# Nanobody mutations against a DUF465 domain-containing protein

Target, a DUF465 domain-containing protein: MICDHRRDLYQWALCVDQIEQEDIRQRLADLRVEHRDLDEAIARLAEGVFVDQLQLSRLKKRKLLIKDMIARLESRLIPDLNA

Starting nanobody (numbered sequentially, not by an antibody scheme): EVQLVESGGGVVQPGGSLRLSCAASGFTSSEYYMYWYRQAAGIERELIAAIGFYGAIDYVDSVKGRFTISRDNSENTMYLQMNSLRAEDTGLYYCATDDEYDFSDDNDYWGQGTLVTVSS

The two are predicted to dock like this:
Amino acid sequence: MICDHRRDLYQWALCVDQIEQEDIRQRLADLRVEHRDLDEAIARLAEGVFVDQLQLSRLKKRKLLIKDMIARLESRLIPDLNA
Amino acid sequence: EVQLVESGGGVVQPGGSLRLSCAASGFTSSEYYMYWYRQAAGIERELIAAIGFYGAIDYVDSVKGRFTISRDNSENTMYLQMNSLRAEDTGLYYCATDDEYDFSDDNDYWGQGTLVTVSS
Repeated sequence: MICDHRRDLYQWALCVDQIEQEDIRQRLADLRVEHRDLDEAIARLAEGVFVDQLQLSRLKKRKLLIKDMIARLESRLIPDLNA
Repeated sequence: EVQLVESGGGVVQPGGSLRLSCAASGFTSSEYYMYWYRQAAGIERELIAAIGFYGAIDYVDSVKGRFTISRDNSENTMYLQMNSLRAEDTGLYYCATDDEYDFSDDNDYWGQGTLVTVSS
């Protein structure tokens, strides 16, 4: 989507908002994939006879960061634009 | 300078409840992640509960449904409500924080720990 500022101010503002919402949706999609992959990796690493608790702690912190970023971005989505 | 002080540990019977507190001071903002760790005798320290900057919460499976983490940003205090306590919950409980935006390092700050003993 390309916004043309030569249009009236109201149409420009609507267009800019749509670009931002699409960017948020793309970021959410990427973060959700990363969260799922990390969750699976943590589960596999926790199952072994040799378990590195420092490594697990770092990975669990990364997972929490991703979950927090998802929550932040979900709160910025405008439901009417998604419908 | 950041300081973390845990409190609320004690002796309780199986099935009992305790509420741990972690009072934080010296922060210039509320933009930090807070964690509870547990260390039983002869075992490595384990991350058991975490609360993020934007409200994400996570627990290890062994405490899900029994423990509840929360924070009061107006008091810079994190809590761990521990219900349905079991003997295997016995150990030293530490709070920790990380105010860096990447997780390449260990936690920046640690408390000294509060002892929880679950015995009949």

All structures and binding outcomes here were predicted by computation, not measured.

## Design 1: Y33K

The Y33K variant was predicted to bind about as well as the starting nanobody, which remained the baseline. In CDR1, Tyr33 had rested against target Leu64, Leu65 and Asp68 and hydrogen-bonded to the aspartate. Lysine could in principle pair with that acid, but the variant could not be placed reliably, so the contacts did not explain the tie.

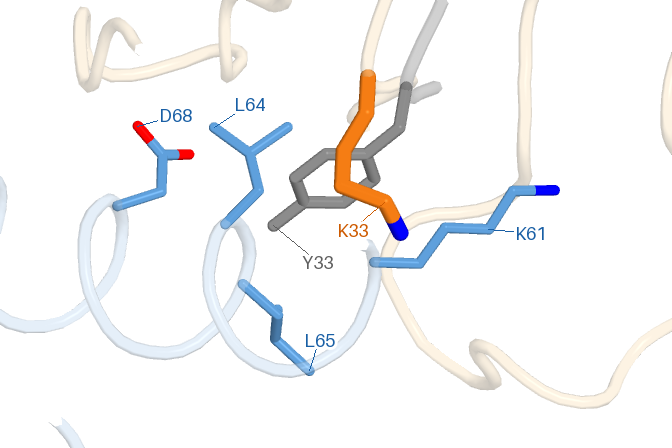
Y33K with target Lys61, Leu64, Leu65 and Asp68, showing the old side chain in gray, the new one in orange and target residues in blue. Here and below, any dashes link polar atoms that lie close in one sampled model; the discussion ignores those that don't recur across predictions.

## Design 2: Y35W and F53I

With Y35W and F53I, predicted affinity climbed sharply, and this design became the baseline. In CDR1, Tyr35 had contacted target Lys61, while the larger Trp35 reached Leu64 as well. In CDR2, Ile53 kept the backbone hydrogen bond that Phe53 had made to target Asp68.

Elsewhere, binder Glu46 met target Gln53, binder Ala56 met target Leu64, and binder Leu47 gained a backbone hydrogen bond to target Lys60. Burying more nonpolar surface may have helped, but neither mutation could be credited alone.

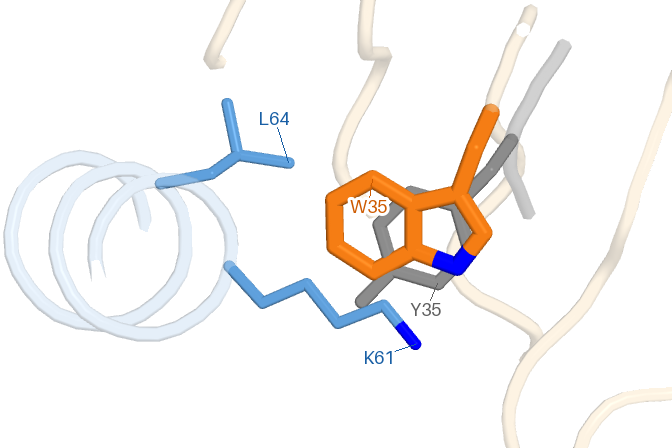
Y35W beside target Lys61 and Leu64.

## Design 3: G52A and A56V

The takeaway for G52A with A56V was that modelled binding deteriorated severely, so neither was kept. In CDR2, Gly52 had grazed target Leu64 and Asp68. Binder Ala56 had nestled against both of those and Lys67, with a backbone hydrogen bond to Asp68. The variant gave no dependable binding geometry. Extra bulk may have crowded a loop lying close to the target helix, though either mutation could have been responsible.

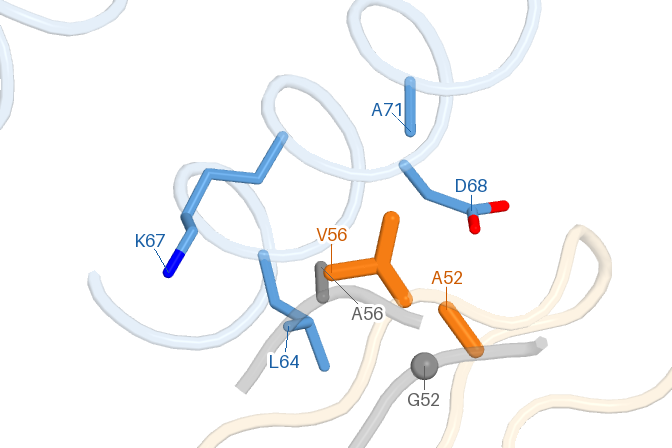
G52A and A56V near target Leu64, Lys67, Asp68 and Ala71.

## Design 4: I53Y

The I53Y variant was expected to bind far less avidly than the baseline and was dropped. Tyr53 retained the backbone hydrogen bond to target Asp68. The losses lay in the binder's framework, where Glu44 no longer bonded to the backbone of target Gln53, and Leu47 lost its backbone bond to target Lys60. A bulky aromatic ring in this part of CDR2 may have shifted how the whole nanobody sat.

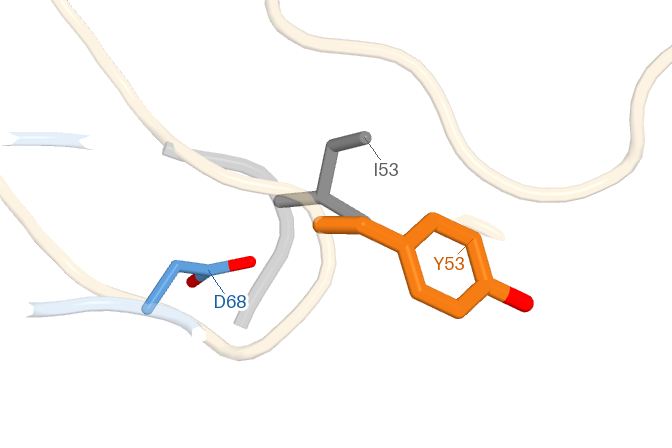
I53Y next to target Asp68.

## Design 5: I57E and F103R

Where I57E and F103R were made, computed affinity fell steeply, and the baseline stood. Binder Ile57 had made a backbone hydrogen bond to target Lys67, and Phe103 in CDR3 had lain against target Lys61 and Leu65. Neither replacement could be positioned with confidence. Arginine would trade a nonpolar ring for a positive charge near a target lysine, a plausible cost that could not be separated from the effect of I57E.

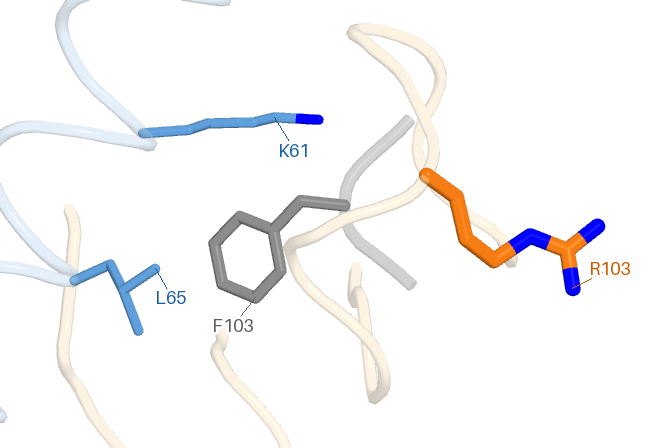
F103R laid onto the earlier design's pose, with target Lys61 and Leu65.

## Design 6: Y54H and F103M

For Y54H with F103M, predicted binding deteriorated greatly, and the pair was discarded. In CDR2, Tyr54 had leaned on target Asp68 and Arg72 and made a backbone hydrogen bond to Asp68. Binder Phe103 had covered target Lys61 and Leu65. The new complex was too uncertain to interpret. A smaller ring and a flexible chain may have covered these patches less well, but their separate effects were unknown.

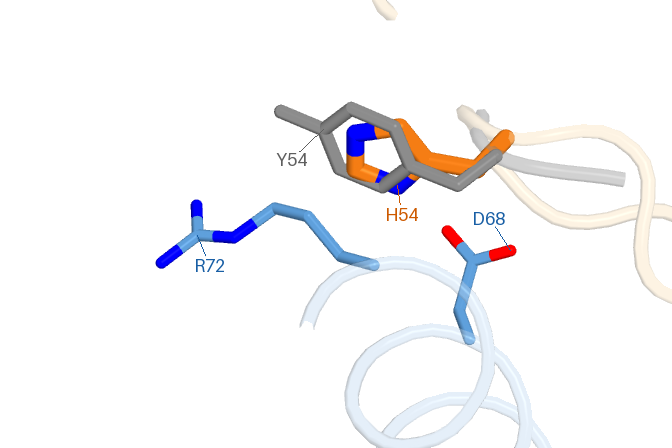
Y54H superimposed on the earlier design's pose, with target Asp68 and Arg72.

## Design 7: Y33F

The Y33F variant was predicted to bind less avidly than the baseline, so Tyr33 stayed. Phe33 still touched target Leu64, Leu65 and Asp68, but without the hydroxyl it lost the hydrogen bond to Asp68. This suggested that a polar partner for that acid was useful. Lysine could also be such a partner, although its tie in design 1 came on a different baseline and without a trustworthy structure.

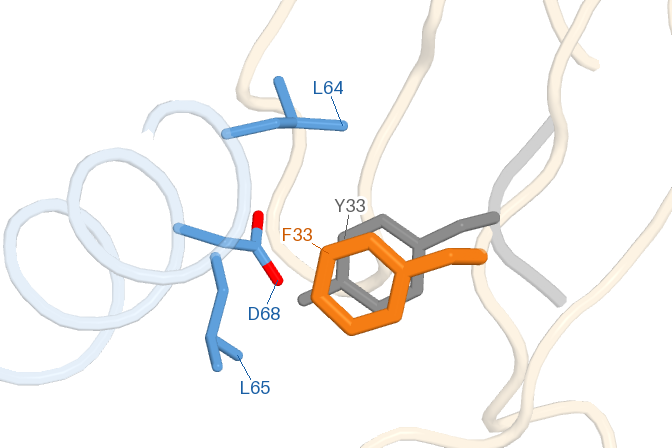
Y33F against target Leu64, Leu65 and Asp68.

## Design 8: S104Q and D108E

With S104Q and D108E in CDR3, modelled affinity dropped sharply, and neither was carried forward. Binder Ser104 had only brushed target Lys61, and binder Asp108 had made no consistent contact with the target. Both side chains grew longer, and no reliable arrangement of the complex emerged. Such sparse contacts did not explain so large a loss.

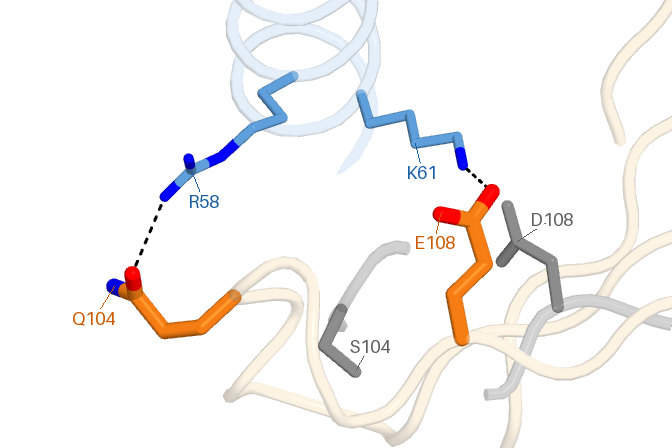
S104Q and D108E, with target Arg58 and Lys61.

## Design 9: A56N and D108W

The prediction for A56N with D108W was that binding deteriorated badly, leaving the baseline unchanged. Binder Ala56 had fitted against target Leu64, Lys67 and Asp68, whereas binder Asp108 had no lasting target partner. The variant's placement was uncertain. As with valine in design 3, asparagine may have been too large for position 56, but both designs carried a second mutation that could account for the result.

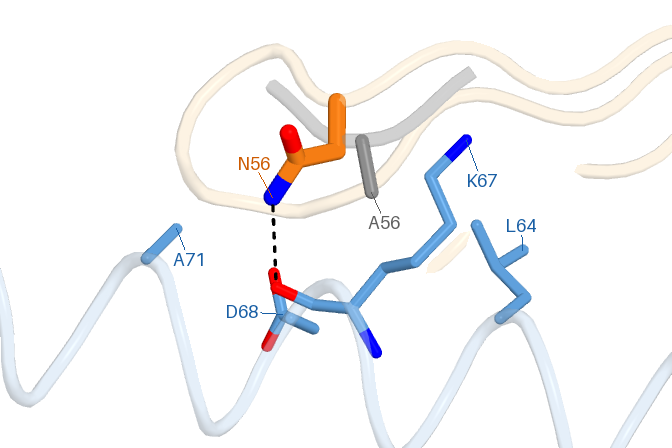
A56N among target Leu64, Lys67, Asp68 and Ala71.

## Design 10: Y54K

The Y54K variant was computed to bind far less avidly than the baseline and was set aside. Binder Tyr54 had contacted target Asp68 and Arg72, but no credible placement was found with lysine. Losing the broad ring and bringing a positive charge near the target arginine may have outweighed any attraction to the aspartate.

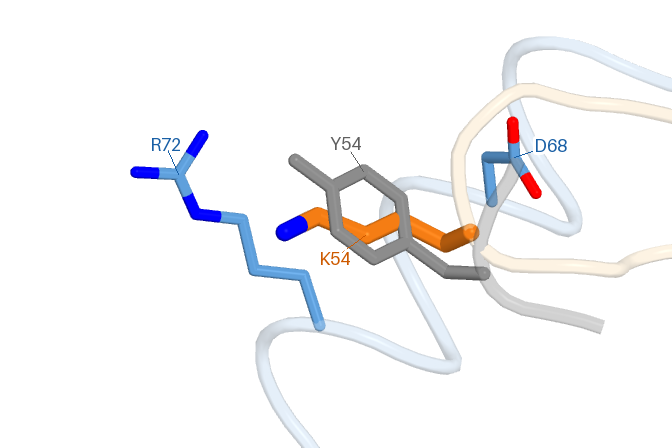
Y54K near target Asp68 and Arg72.

## Design 11: I53L

Where I53L was made, predicted affinity was preserved, and the baseline kept Ile53. Leu53 made the same backbone hydrogen bond to target Asp68, an interaction that needs no particular side chain. Set beside the tyrosine result, this suggested that the position suited a medium-sized aliphatic residue, with the branch point mattering little.

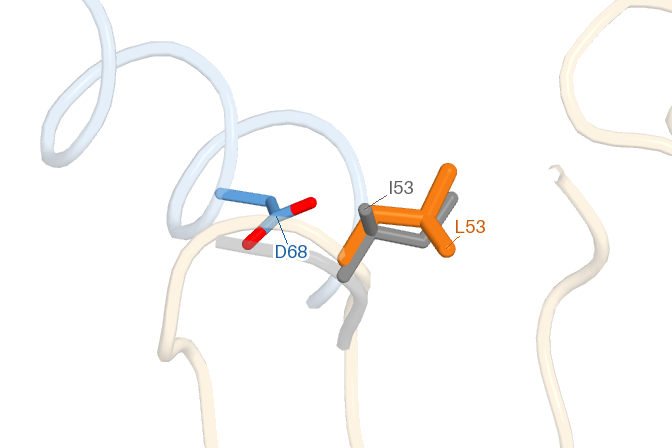
I53L beside target Asp68.

## Design 12: D58R

The takeaway for D58R was a large deterioration in expected binding, so Asp58 was retained. This CDR2 aspartate had formed a salt bridge with target Lys63, and the arginine variant had no well-defined bound position. Reversing the charge probably turned attraction into repulsion along a lysine-rich stretch of the target helix.

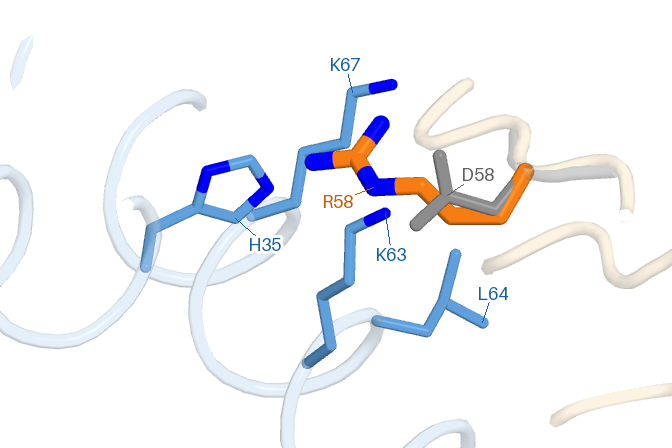
D58R laid onto the earlier design's pose, with target His35, Lys63, Leu64 and Lys67.

## Design 13: Y33W

The Y33W variant was predicted to bind much less avidly than the baseline and was not kept. Trp33 still lay against target Leu64, Leu65 and Asp68 but made no hydrogen bond to the aspartate. The contacts gained in design 2 by binder Glu46, Leu47 and Ala56 also disappeared. The larger ring may have pushed the nanobody out of position, which would explain a heavier loss than with phenylalanine.

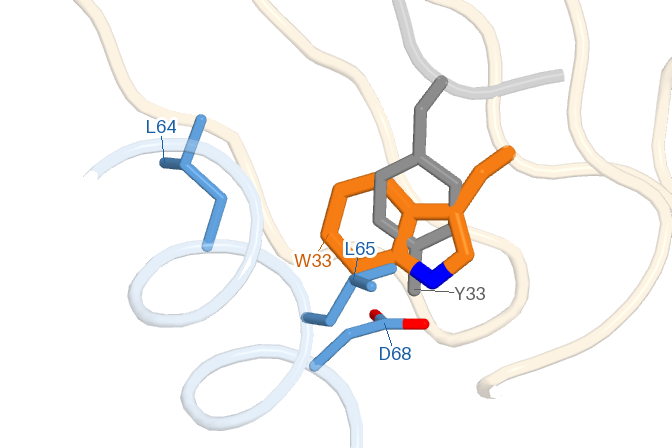
Y33W with target Leu64, Leu65 and Asp68.

## Design 14: S29I

With S29I, computed affinity climbed, and this design became the baseline. Neither serine nor isoleucine at this CDR1 position made persistent contact with the target, so the contacts did not explain the gain. An indirect effect on the shape of the loop leading to binder Tyr33 and Trp35 was possible but unproven.

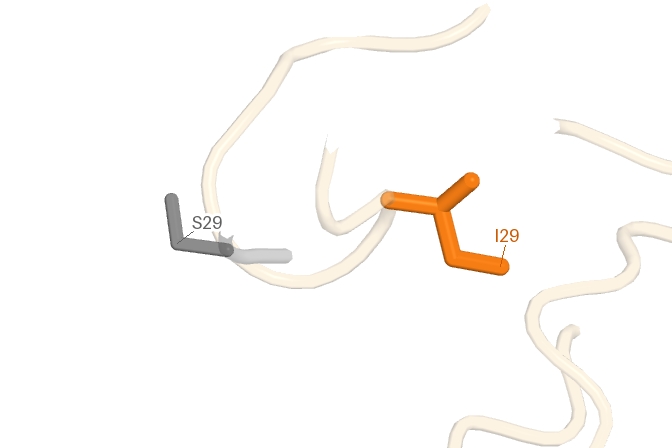
S29I with the old binder laid onto the new pose and no target residue close enough to draw.

## Design 15: E31D

For E31D, modelled binding held steady, and the baseline kept Glu31. The mutation shortened a CDR1 side chain while preserving its negative charge, and neither version consistently reached the target. Binder Ala56 lost its contact with target Leu64, apparently at little cost.

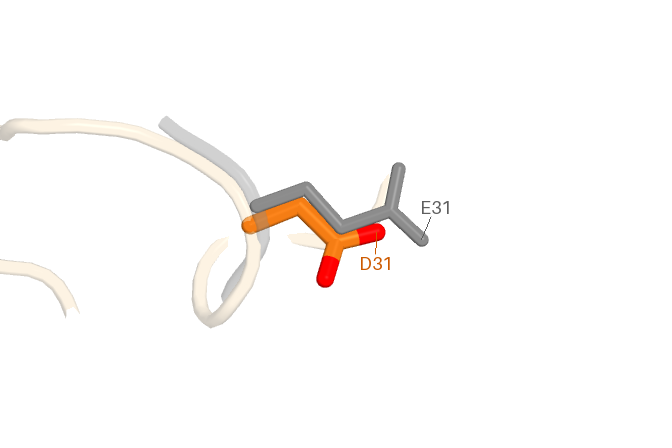
E31D, with no target residue near enough to be shown.

## Design 16: G55K and S104N

The variant carrying G55K and S104N was expected to bind more avidly than the baseline, and replaced it. Binder Lys55 kept glycine's backbone hydrogen bond to target Asp68, and binder Asn104, like the serine before it, only skimmed target Arg58. Binder Leu47 gained contact with target Lys61, while binder Tyr54 shifted its packing from target Asp68 to Ala71.

No salt bridge appeared for the new lysine. The gain may instead have come from a small resettling of the interface, for which neither mutation could be singled out.

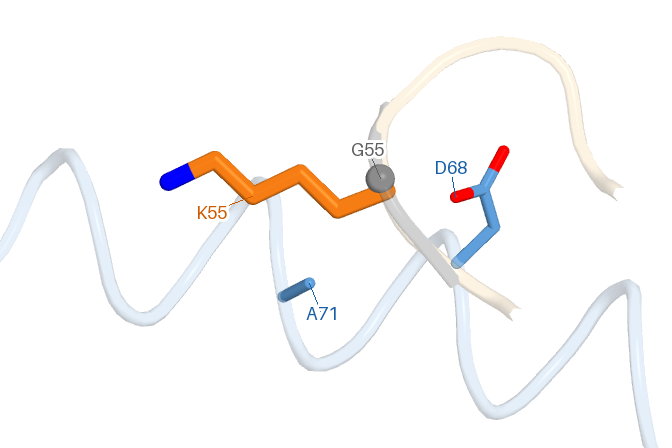
G55K near target Asp68 and Ala71.

## Design 17: Y33V and F103W

Where Y33V and F103W were made, predicted affinity fell a long way, and both were dropped. Val33 touched only target Leu65, giving up Leu64 and Asp68 along with the hydrogen bond. Trp103 lay against target Arg62 instead of Lys61 and Leu65.

Binder Tyr54 and Tyr101 picked up target Asp68 and Leu65, respectively, but binder Leu47 lost its backbone bond to target Lys60, and binder Ala56 parted from target Leu64. Together, the mutations seemed to disturb the central nonpolar patch.

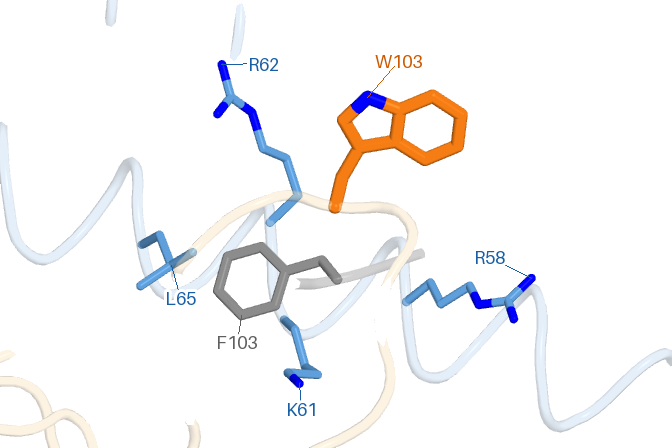
F103W with target Arg58, Lys61, Arg62 and Leu65.

## Design 18: W35E

The takeaway for W35E was that computed binding deteriorated severely, so Trp35 stayed. Its ring had spanned target Lys61 and Leu64, whereas Glu35 scarcely reached Lys61 despite their opposite charges. In the framework, binder Glu44 lost its hydrogen bond to the backbone of target Gln53, and binder Glu46 lost contact with that residue. Glu44 also moved away from the like charge of target Asp52, evidently too little to compensate. Position 35 appeared to need a broad nonpolar surface more than a complementary charge.

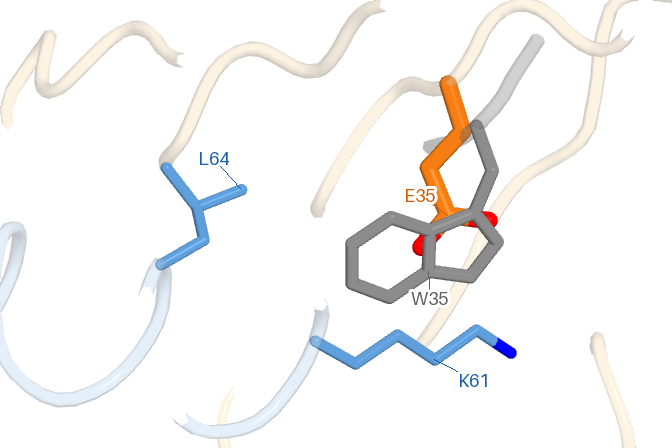
W35E beside target Lys61 and Leu64.

## Design 19: Y33N

The Y33N variant was predicted to bind far less avidly than the baseline and was discarded. Asn33 made only glancing contact with target Leu65 and Asp68, lacking tyrosine's packing and hydrogen bond. Binder Tyr37 and Leu47 lost their hydrogen bonds to target Ser57 and Lys60, respectively. Binder Tyr54 shifted from target Ala71 back to Asp68, and binder Val60 met target Lys60. Asparagine can donate a hydrogen bond, but it probably lacked the reach of tyrosine or lysine.

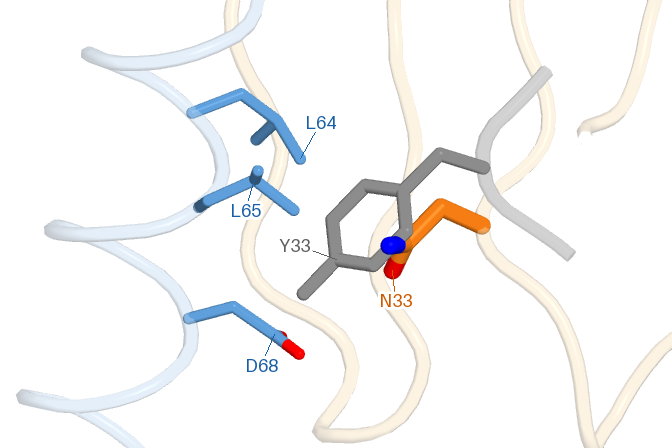
Y33N near target Leu64, Leu65 and Asp68.

## The best design

Design 16 ranked highest, carrying S29I, Y35W, F53I, G55K and S104N. It was predicted to bind far better than the starting nanobody, with moderate confidence in the modelled interface.

Final sequence: EVQLVESGGGVVQPGGSLRLSCAASGFTISEYYMWWYRQAAGIERELIAAIGIYKAIDYVDSVKGRFTISRDNSENTMYLQMNSLRAEDTGLYYCATDDEYDFNDDNDYWGQGTLVTVSS

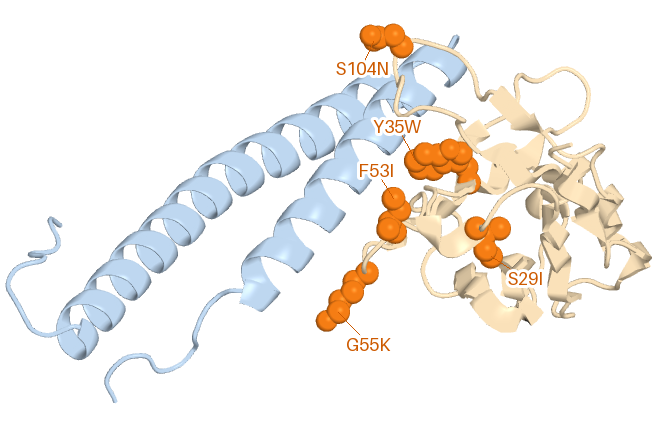
The whole final complex, with the target in pale blue, the binder in pale orange and side chains that differ from the start as orange spheres.

## What this target wants from a binder

The predictions favored aromatic cover for the helical patch formed by target Lys61, Leu64 and Leu65, supplied by binder Tyr33, Trp35 and Phe103. Tyr33 also hydrogen-bonded to target Asp68, and only lysine matched it, in an uncertain structure on the starting baseline. The case for Phe103 rested on paired mutations.

In CDR2, binder residues 53 to 57 held target Asp68 and Lys67 through backbone hydrogen bonds. The favored loop had isoleucine or leucine at 53 and a small alanine at 56, and it accommodated lysine at 55. Its Tyr54 lay against target Ala71 and Arg72 in the final model and hydrogen-bonded to Ser75.

Around this core, binder Asp58 formed salt bridges with target Lys63 and Lys67, while binder Asp98 and Asn107 engaged target Lys61. Binder framework residues Tyr37, Glu44, Glu46 and Leu47 extended the interface toward target Gln53, Ser57 and Lys60. Binder Ile29 was favored without a steady contact.

On the binder, the predictions argued against phenylalanine, tryptophan or short side chains at 33, glutamate at 35, tyrosine at 53, and positive charge at 54 or 58. Less certainly, because those mutations came in pairs, they also disfavored added bulk at 52, 56 and 108.